# Reading an antibody interface with an OTU domain-containing protein

The target, an OTU domain-containing protein from Acidobacteriota, possibly just one domain of it: MRSFDHDPIAVGKPNWLPLEMLLAPSECEDYMYMGRAGDIELYKHRWTRRYLNISSDGRCFYRLANGTYIEISRDEAIRHVSS

The starting antibody Fv: VH: EVQLQESGPSLVKPSQTLSLTCSVTGDSITLDDLSWIRKFPGNKLEYMGYITIYGITFYHPSLKSRISITRDTSKNQYYLQLNSVTTEDTATYYCASDDFLVWGAGTTVTVSS VL: DIVLTQSPATLSVTPGDSVSLSCRASQSAGSYLHWYQQKSHESPRLLIKYASKLASGIPSRFSGSGSGTDFTLSINSVETEDFGMYFCQQDKNNTYTFGGGTKLEIK

Backbone model:
Amino acid sequence: MRSFDHDPIAVGKPNWLPLEMLLAPSECEDYMYMGRAGDIELYKHRWTRRYLNISSDGRCFYRLANGTYIEISRDEAIRHVSS
Amino acid sequence: EVQLQESGPSLVKPSQTLSLTCSVTGDSITLDDLSWIRKFPGNKLEYMGYITIYGITFYHPSLKSRISITRDTSKNQYYLQLNSVTTEDTATYYCASDDFLVWGAGTTVTVSS
Amino acid sequence: DIVLTQSPATLSVTPGDSVSLSCRASQSAGSYLHWYQQKSHESPRLLIKYASKLASGIPSRFSGSGSGTDFTLSINSVETEDFGMYFCQQDKNNTYTFGGGTKLEIK
């Protein structure tokens, strides 16, 4: 995906579905729901404190320092959040 | 290593807005989620709220109507505003890193006529 | 939000005693509870993360236990540098809270 500039918003009700479609139930417990940017859900890993960012259609994203999102593979996203 | 430093006025009058800055310094700064905490006279701590690296804020419910946490990523600074202060807002104010391993030294704010 | 209640409010001990500090949550915090020490004129210092994991550089006489609603910080053989305030804090949800603190003082 090309980068796009969407300010994240906090939402009252977490949307766990993109994470649940990507990870096993036990792995999902390691994340906090932190809000959404456009259709990208933001999940913070409790231990590494790094983010796993997943769109509603299951694509993973890395957020650059300038605030834009670049699509990355599932494996790249997992390496990022685990490192 | 990164360091955190709070700055702002030491005295604020009741009904005014308290405004504080947390500055991040150090080598190889990577911005992170940042928390604001205060310690009251009597040594009680209150978690005030935090801001994520994406700009989303989460506030303590008792402060939600009066608090605003913002950031300027180009300056490596975070800001706390607390509106309509009373003497009960007299406290030492801290900013802290997301993992709570790095804390500022704290800045004491007295709310008094 | 999750309200944390610490007890006792004050605990007076002699160096060498072993003590336990209690933190009770108003609803389950899972294991997402952390313990801090704060001495006079210092910033808080993380002791225990995730109920039972000792933070880096913290002496092994500190330990934590519990899950859900009942949590304990234990200090085996209190040393003079241990006197001060102790706080629990939870981050189970995105609305974090602190307990009211326990003062550990010399008897």
């Amino acid at each position: 995906m090309r980068s796009f500039d969407h300010d994240p918003i906090a939402v009252g009700k977490p949307n766990w579905l993109p994470l649940e479609m990507l990870l096993a139930p036990s792995e999902c417990e390691d994340y906090m729901y932190m809000g959404r940017a456009g259709d990208i859900e933001l999940y913070k890993h409790r231990w590494t404190r790094r983010y796993l960012n997943i769109s509603s259609d299951g694509r993973c994203f890395y957020r650059l320092a300038n605030g834009t999102y670049i699509e990355i593979s599932r494996d790249e996203a997992i390496r990022h959040v685990s490192s | 290593e990164v360091q955190l430093q709070e700055s702002g006025p030491s005295l604020v009058k009741p009904s005014q807005t308290l405004s504080l800055t947390c500055s991040v310094t150090g080598d190889s700064i990577t911005l992170d989620d940042l928390s604001w905490i205060r310690k009251f006279p009597g040594n009680k701590l209150e978690y005030m709220g935090y801001i994520t690296i994406y700009g989303i804020t989460f506030y303590h419910p008792s402060l939600k109507s009066r608090i605003s946490i913002t950031r300027d990523t180009s300056k490596n600074q975070y800001y706390l505003q607390l509106n309509s202060v009373t003497t009960e807002d007299t406290a030492t104010y801290y900013c802290a890193s997301d993992d709570f391993l790095v804390w500022g030294a704290g800045t004491t704010v007295t709310v008094s006529s | 939000d999750i309200v944390l209640t610490q007890s006792p409010a004050t605990l007076s001990v002699t160096p060498g005693d072993s003590v336990s500090l209690s933190c009770r949550a108003s609803q389950s915090a899972g294991s997402y509870l952390h313990w801090y020490q704060q001495k006079s004129h210092e910033s808080p210092r993380l002791l225990i993360k995730y109920a039972s994991k000792l933070a880096s550089g913290i002496p092994s006489r500190f330990s934590g236990s519990g899950s859900g609603t009942d949590f304990t910080l234990s200090i085996n053989s209190v040393e003079t540098e241990d006197f001060g305030m102790y706080f629990c804090q939870q981050d189970k949800n995105n609305t974090y809270t602190f307990g009211g603190g326990t003062k550990l003082e010399i008897k």

The site spreads over strands bearing Met32, Tyr33, Met34, Lys44, Arg49, Tyr51 and Arg63. Around them lie helical Glu29 and Asp30, and loop residues including Ile9, Val11, Arg46 and Trp47. Antibody residues are labelled VH or VL and numbered sequentially along each chain, while unlabelled residues belong to the target.

Every structure and every effect on binding here comes from computation, not measurement. Each variant is built on the running best, initially the starting design, and compared with it.

## The VH loops and the target's strands

If VH Tyr50 to Gly, VH Ile53 to Asn and VL Tyr50 to Ile are engineered into this binder, the target is predicted to find it a looser partner. Without a side chain, VH position 50 gives up its packing on Met34. VH Asn53 leaves Tyr51 and only grazes Arg63, while VL Ile50 still meets Trp47 but lacks the tyrosine's hydrogen bond to the Arg46 backbone. Lost packing is a plausible cause, though no substitution can be singled out.

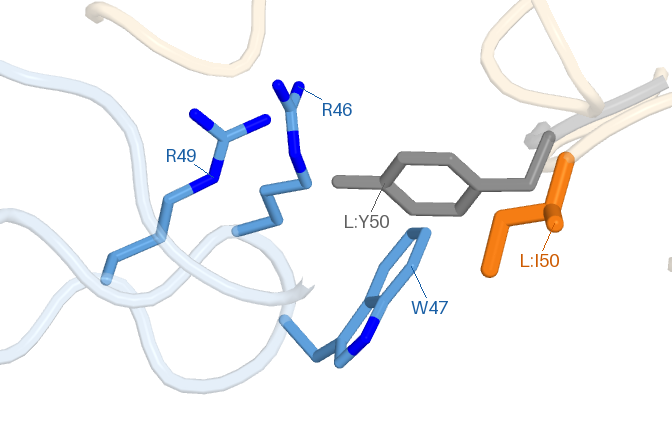
VL Tyr50 to Ile, with the old side chain gray, the new one orange, and target residues Arg46, Trp47 and Arg49 blue. Dashes in these pictures mark polar contacts in a single prediction; only those that persist from model to model count as bonds in the text.

Predicted affinity after VH Asp33 to Tyr, VL Tyr50 to Lys and VL Asn94 to Arg stands below that of the running best. VH Asp33, in CDR-H1, had a salt bridge with Lys44 and a hydrogen bond to Tyr51. Its uncharged replacement lies on Met32 and Met34 in a shifted pose, and VH Asp32 takes over the polar contacts. VL Lys50 keeps only Trp47, and VL Arg94 reaches Trp16 and the Tyr31 backbone. CDR-H2 loses packing on Met34 and Tyr51, which may outweigh the gains.

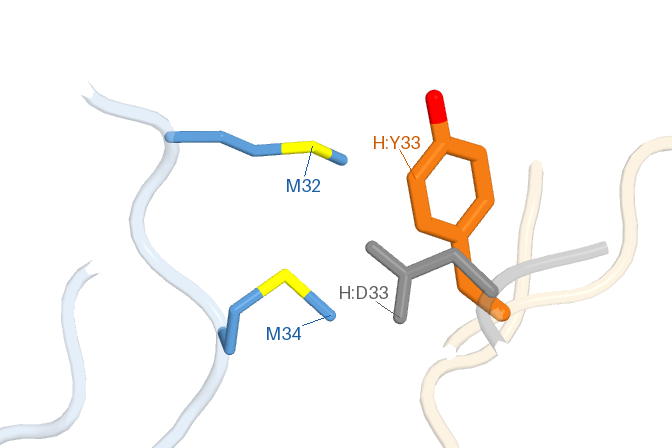
VH Asp33 to Tyr near Met32 and Met34, with the old binder laid onto the new pose.

The form combining VH Tyr54 to Glu, VH Phe58 to Leu and VL Lys92 to Thr is expected to grip the target less tightly. VH Tyr54 had nestled among Pro8, Leu42, Tyr51 and Arg63 and hydrogen-bonded to Asn53. Glutamate pairs with Arg63 and touches Leu42 and Tyr69, but seems a poor replacement for that broad ring. The pose moves, VH Leu58 trades Met34 for His6, VL Thr92 lets go of Arg46, and VL Asp91 loses its salt bridge with Arg49.

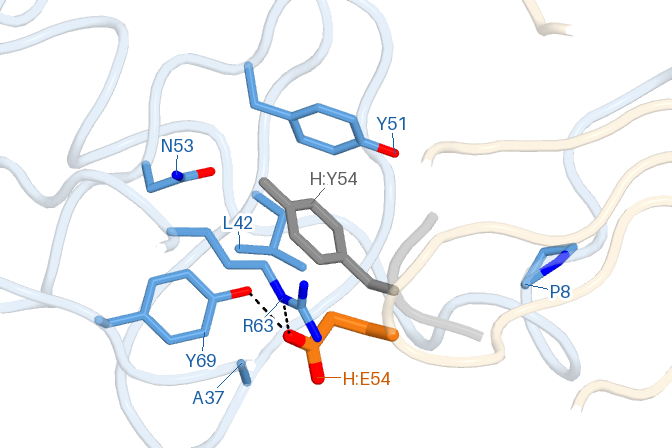
VH Tyr54 to Glu among target residues including Leu42, Tyr51, Asn53, Arg63 and Tyr69.

With VH Tyr54 to Asp, VL Tyr50 to Asp and VL Lys92 to Glu, the target is predicted to find the binder a looser partner. No reliable pose emerges, so the new contacts cannot be read. Acids might seem suited to a site rich in arginine, but these replace the rings that rested on Tyr51 and Trp47, and charge probably cannot make up for that packing.

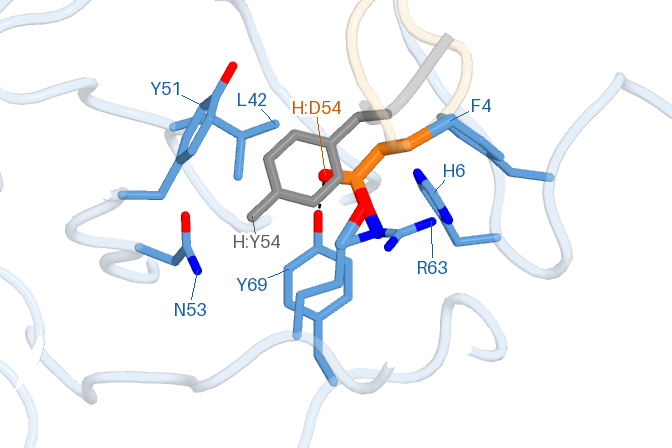
VH Tyr54 to Asp, with target residues including Leu42, Tyr51, Asn53 and Arg63.

## Around Arg46, Trp47 and Arg49

Computed affinity after VH Ile53 to Ala, VH Leu101 to Ala and VL Lys92 to Tyr stands about level with that of the running best. VH Ala53 exchanges packing on Tyr51 for a backbone hydrogen bond with Arg63, and VH position 101 has no lasting contact either way. VL Tyr92 keeps the backbone hydrogen bond with Arg46 and also leans on that residue. Gains and losses may cancel, and the starting design stays in place.

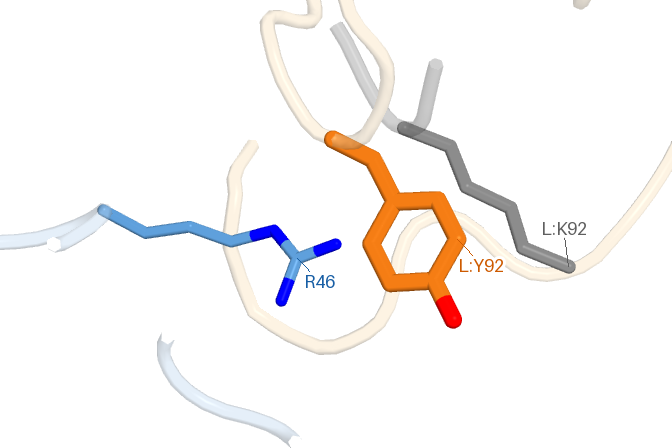
VL Lys92 to Tyr beside Arg46.

The form carrying VH Asp98 to Trp, VL Tyr32 to Phe and VL Asn94 to Tyr grips the target less tightly in the prediction. VH Asp98, in CDR-H3, had salt bridges with Lys44 and Arg49, whereas tryptophan merely rests on Arg49. VL Phe32 loses the hydrogen bond to the Glu29 backbone but adds Trp47 to its Arg46 packing. VL Tyr94 gains Met32 and Tyr33. The missing salt bridges are the likeliest cost, although VH Asp33 also loses its hydrogen bond to Tyr51 and VH Tyr50 leaves Met34.

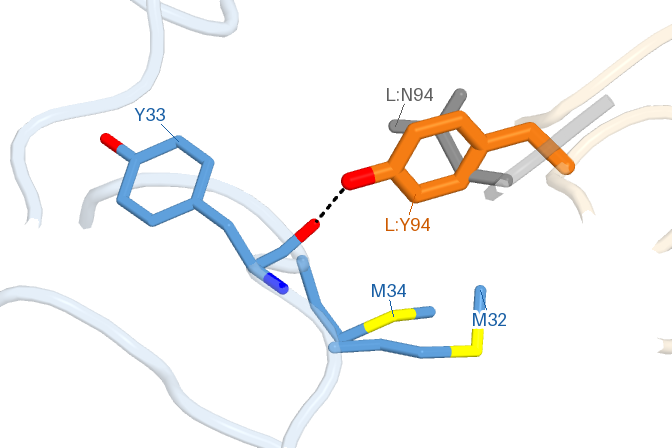
VL Asn94 to Tyr alongside Met32, Tyr33 and Met34.

If VH Asp33 to Ile, VH Asp98 to Trp and VL Asp91 to Glu go in together, the target is predicted to find the binder a far looser partner. The complex has no trustworthy pose. These aspartates supplied the salt bridges to Lys44 and Arg49, so removing both VH charges and lengthening the VL side chain probably dismantles the charged centre of the interface.

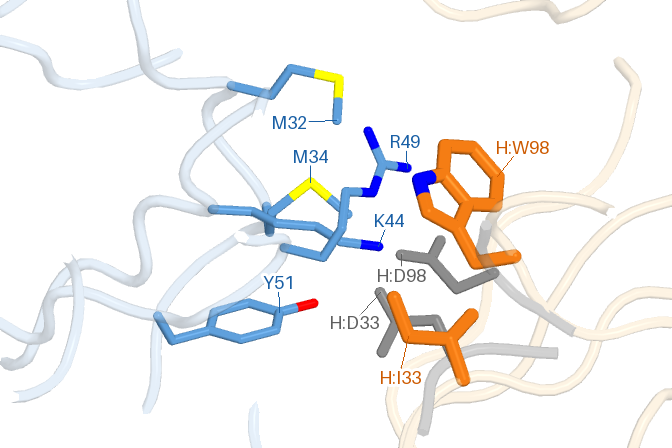
VH Asp33 to Ile and VH Asp98 to Trp near Lys44, Arg49 and Tyr51, with the variant laid onto the earlier design's pose.

Modelled affinity after VL Tyr50 to Asn alone stands roughly level with that of the running best. This CDR-L2 position still touches Trp47 but loses its hydrogen bond to the Arg46 backbone. Elsewhere, VL Tyr96 gains a hydrogen bond to Arg49 and VH Ile56 leaves Ile9. The ring at VL position 50 thus looks dispensable, a reason not to blame its loss alone for the earlier setbacks. The substitution is not kept.

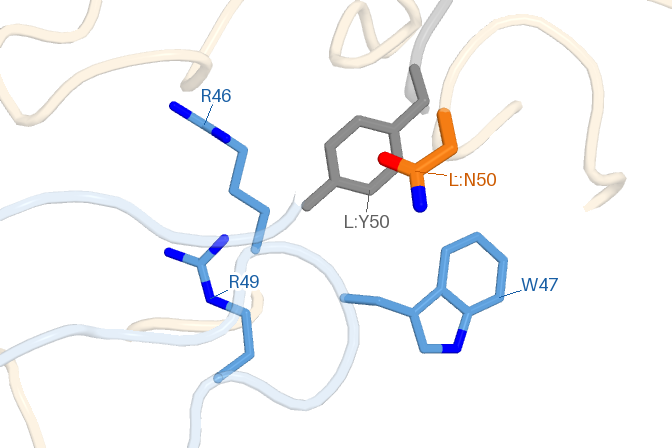
VL Tyr50 to Asn with Arg46, Trp47 and Arg49.

## CDR-L3 and CDR-L1

The VL Thr95 to Tyr form is predicted to grip the target about as tightly. Neither side chain makes steady contact with the target, so the larger ring apparently has nothing to work on. Threonine stays.

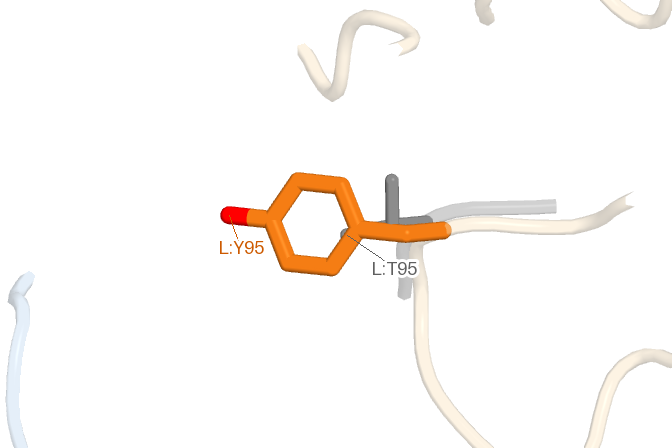
VL Thr95 to Tyr, with no target residue close enough to draw.

If VL Asn94 to His is engineered in, the target is expected to find the binder a tighter partner. Asparagine only brushed Tyr33. Histidine packs against Met32 and Met34 and hydrogen-bonds to the Tyr33 backbone. A compact polar ring seems well matched to a strand offering both greasy side chains and an available backbone. Tyrosine made similar contacts here, but its accompanying substitutions may have masked any benefit. This variant becomes the running best.

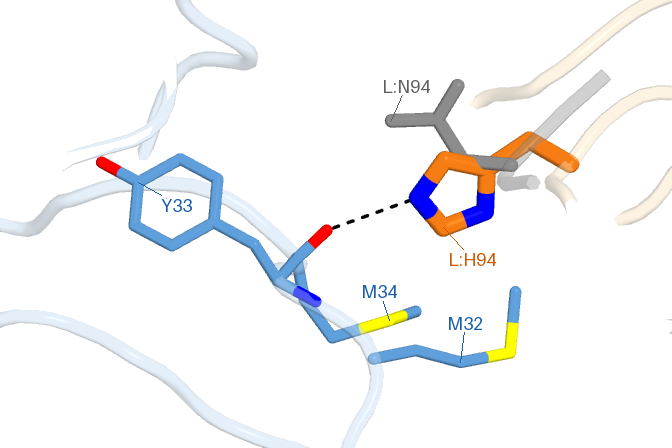
VL Asn94 to His beside Met32, Tyr33 and Met34.

Predicted affinity after VL Ala29 to Val stands about level with that of the new running best. This CDR-L1 position has no persistent target contact before or after, and the extra bulk is not carried forward.

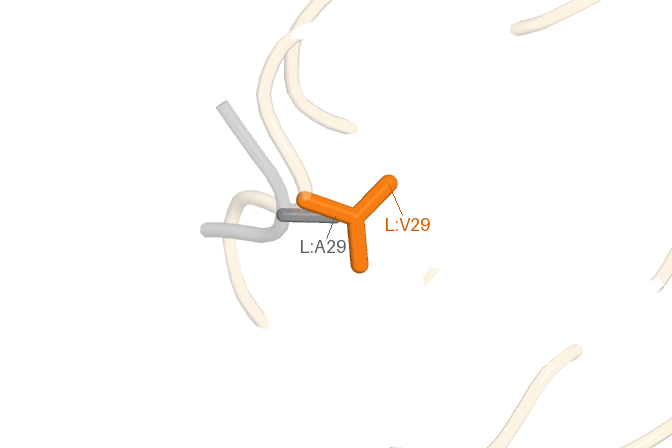
VL Ala29 to Val, with no target residue near enough to show.

The form with VH Ile53 to Gln, VL Gly30 to Arg and VL Tyr32 to Phe is computed to grip the target more tightly. VH Gln53 retains packing on Tyr51 and adds a backbone hydrogen bond with Arg63. Where glycine made no steady contact, VL Arg30 forms a salt bridge with Asp30 and a hydrogen bond to the Glu29 backbone, despite approaching the similarly charged Arg46. VL Phe32 covers Trp47 as well as Arg46. Matching the acidic helix with a positive charge plausibly helps, but the credit belongs to the set, and all three are carried forward.

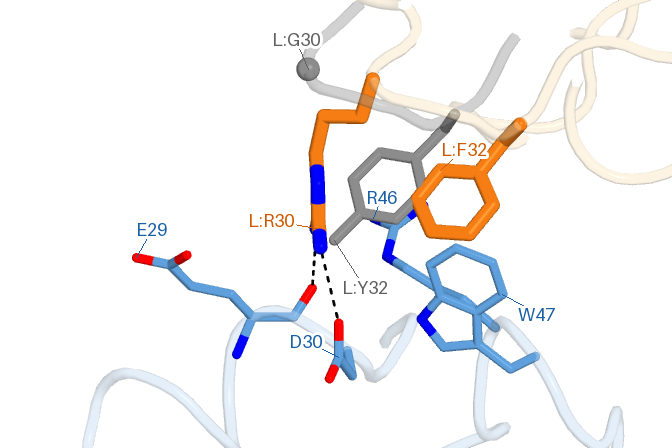
VL Tyr32 to Phe and VL Gly30 to Arg with Glu29, Asp30, Arg46 and Trp47.

## The VL loops and CDR-H1

With VH Ile29 to Val, VL Lys92 to Tyr and VL Thr95 to Ile, the target is predicted to find the binder an essentially unchanged partner. VH position 29 and VL position 95 remain out of steady contact. VL Tyr92 again adds packing on Arg46 while keeping the backbone hydrogen bond. Meanwhile VL Tyr50 loses its hydrogen bond to Arg46 and VL His94 leaves Met34, perhaps offsetting that gain. None is retained.

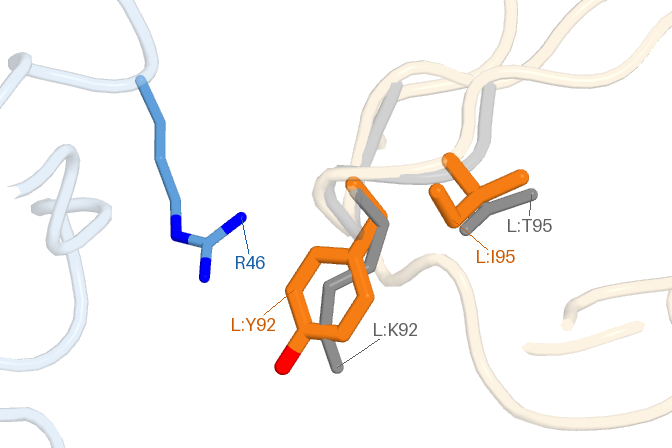
VL Lys92 to Tyr and VL Thr95 to Ile, shown with Arg46.

Computed affinity after VL Asn93 to Gly stands below that of the running best. Both residues only skim Met32, so contacts do not explain the drop. Glycine may make CDR-L3 too flexible next to VL His94.

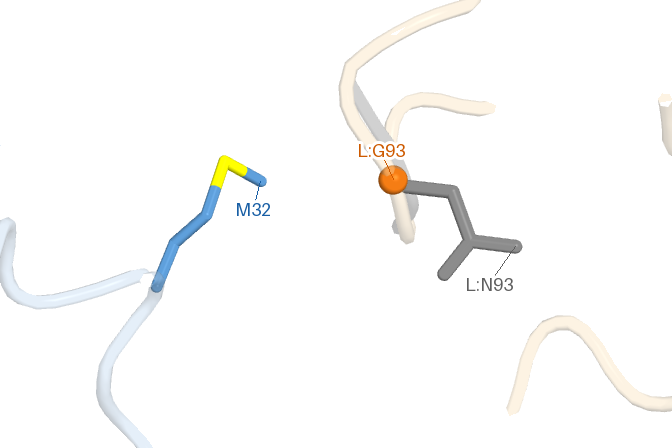
VL Asn93 to Gly near Met32.

The form bearing VH Asp33 to Ile, VL Tyr50 to Thr and VL Lys53 to Phe is predicted to grip the target less tightly. Like tyrosine before it, VH Ile33 abandons Lys44 and Tyr51 for Met32 and Met34. The pose shifts, VH Asp32 picks up Lys44, and VH Gln53 loses Tyr51 and Arg63. VL Thr50 touches Trp47 without the old hydrogen bonds, and VL Phe53 loses lysine's faint contact with it. The repeated shift suggests that VH Asp33 helps set the binder's position.

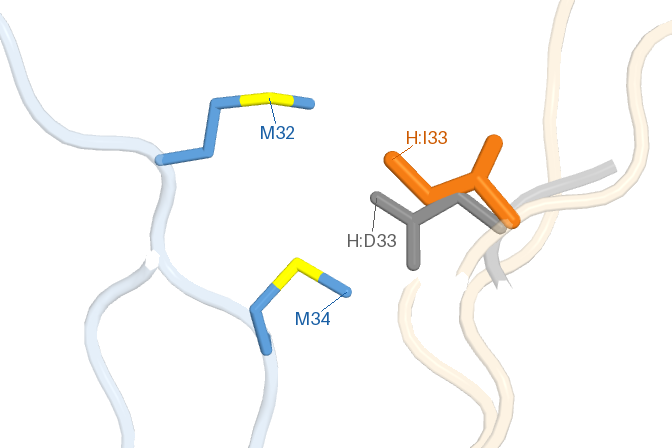
VH Asp33 to Ile near Met32 and Met34, with the old binder laid onto the new pose.

## What the target wants

The best design overall carries VH Ile53 to Gln, VL Gly30 to Arg, VL Tyr32 to Phe and VL Asn94 to His. Its predicted binding is far better than the start's, though the modelled interface is only moderately certain.

Its sequence: VH: EVQLQESGPSLVKPSQTLSLTCSVTGDSITLDDLSWIRKFPGNKLEYMGYITQYGITFYHPSLKSRISITRDTSKNQYYLQLNSVTTEDTATYYCASDDFLVWGAGTTVTVSS VL: DIVLTQSPATLSVTPGDSVSLSCRASQSARSFLHWYQQKSHESPRLLIKYASKLASGIPSRFSGSGSGTDFTLSINSVETEDFGMYFCQQDKNHTYTFGGGTKLEIK

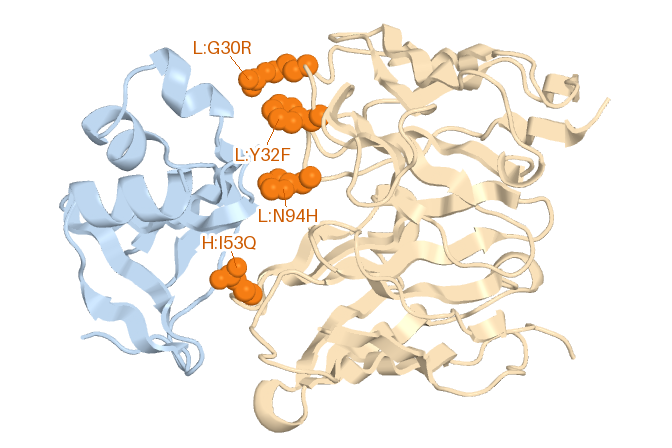
The final complex, with the target pale blue, the binder pale orange and side chains that differ from the start as orange spheres.

The predictions favor an acidic centre, with VH Asp33, VH Asp98 and VL Asp91 facing Lys44 and Arg49. Around it they favor rings: VH Tyr54 against Leu42, Tyr51 and Arg63, VH Tyr50 and VH Phe58 on Met34, and VL His94 along the Met32 to Met34 strand, the only gain traced to a single substitution. As a group, they also favor VL Arg30 at the acidic helix, VL Phe32 on Arg46 and Trp47, and a long polar side chain at VH position 53.

VL position 50 appears to accept asparagine, and VL position 92 tyrosine, while added bulk at VL positions 29 and 95 brings no predicted gain. The predictions argue against glycine at VL position 93 and, on the evidence of combined substitutions, against acids at VH position 54 and hydrophobic replacements for the central VH aspartates.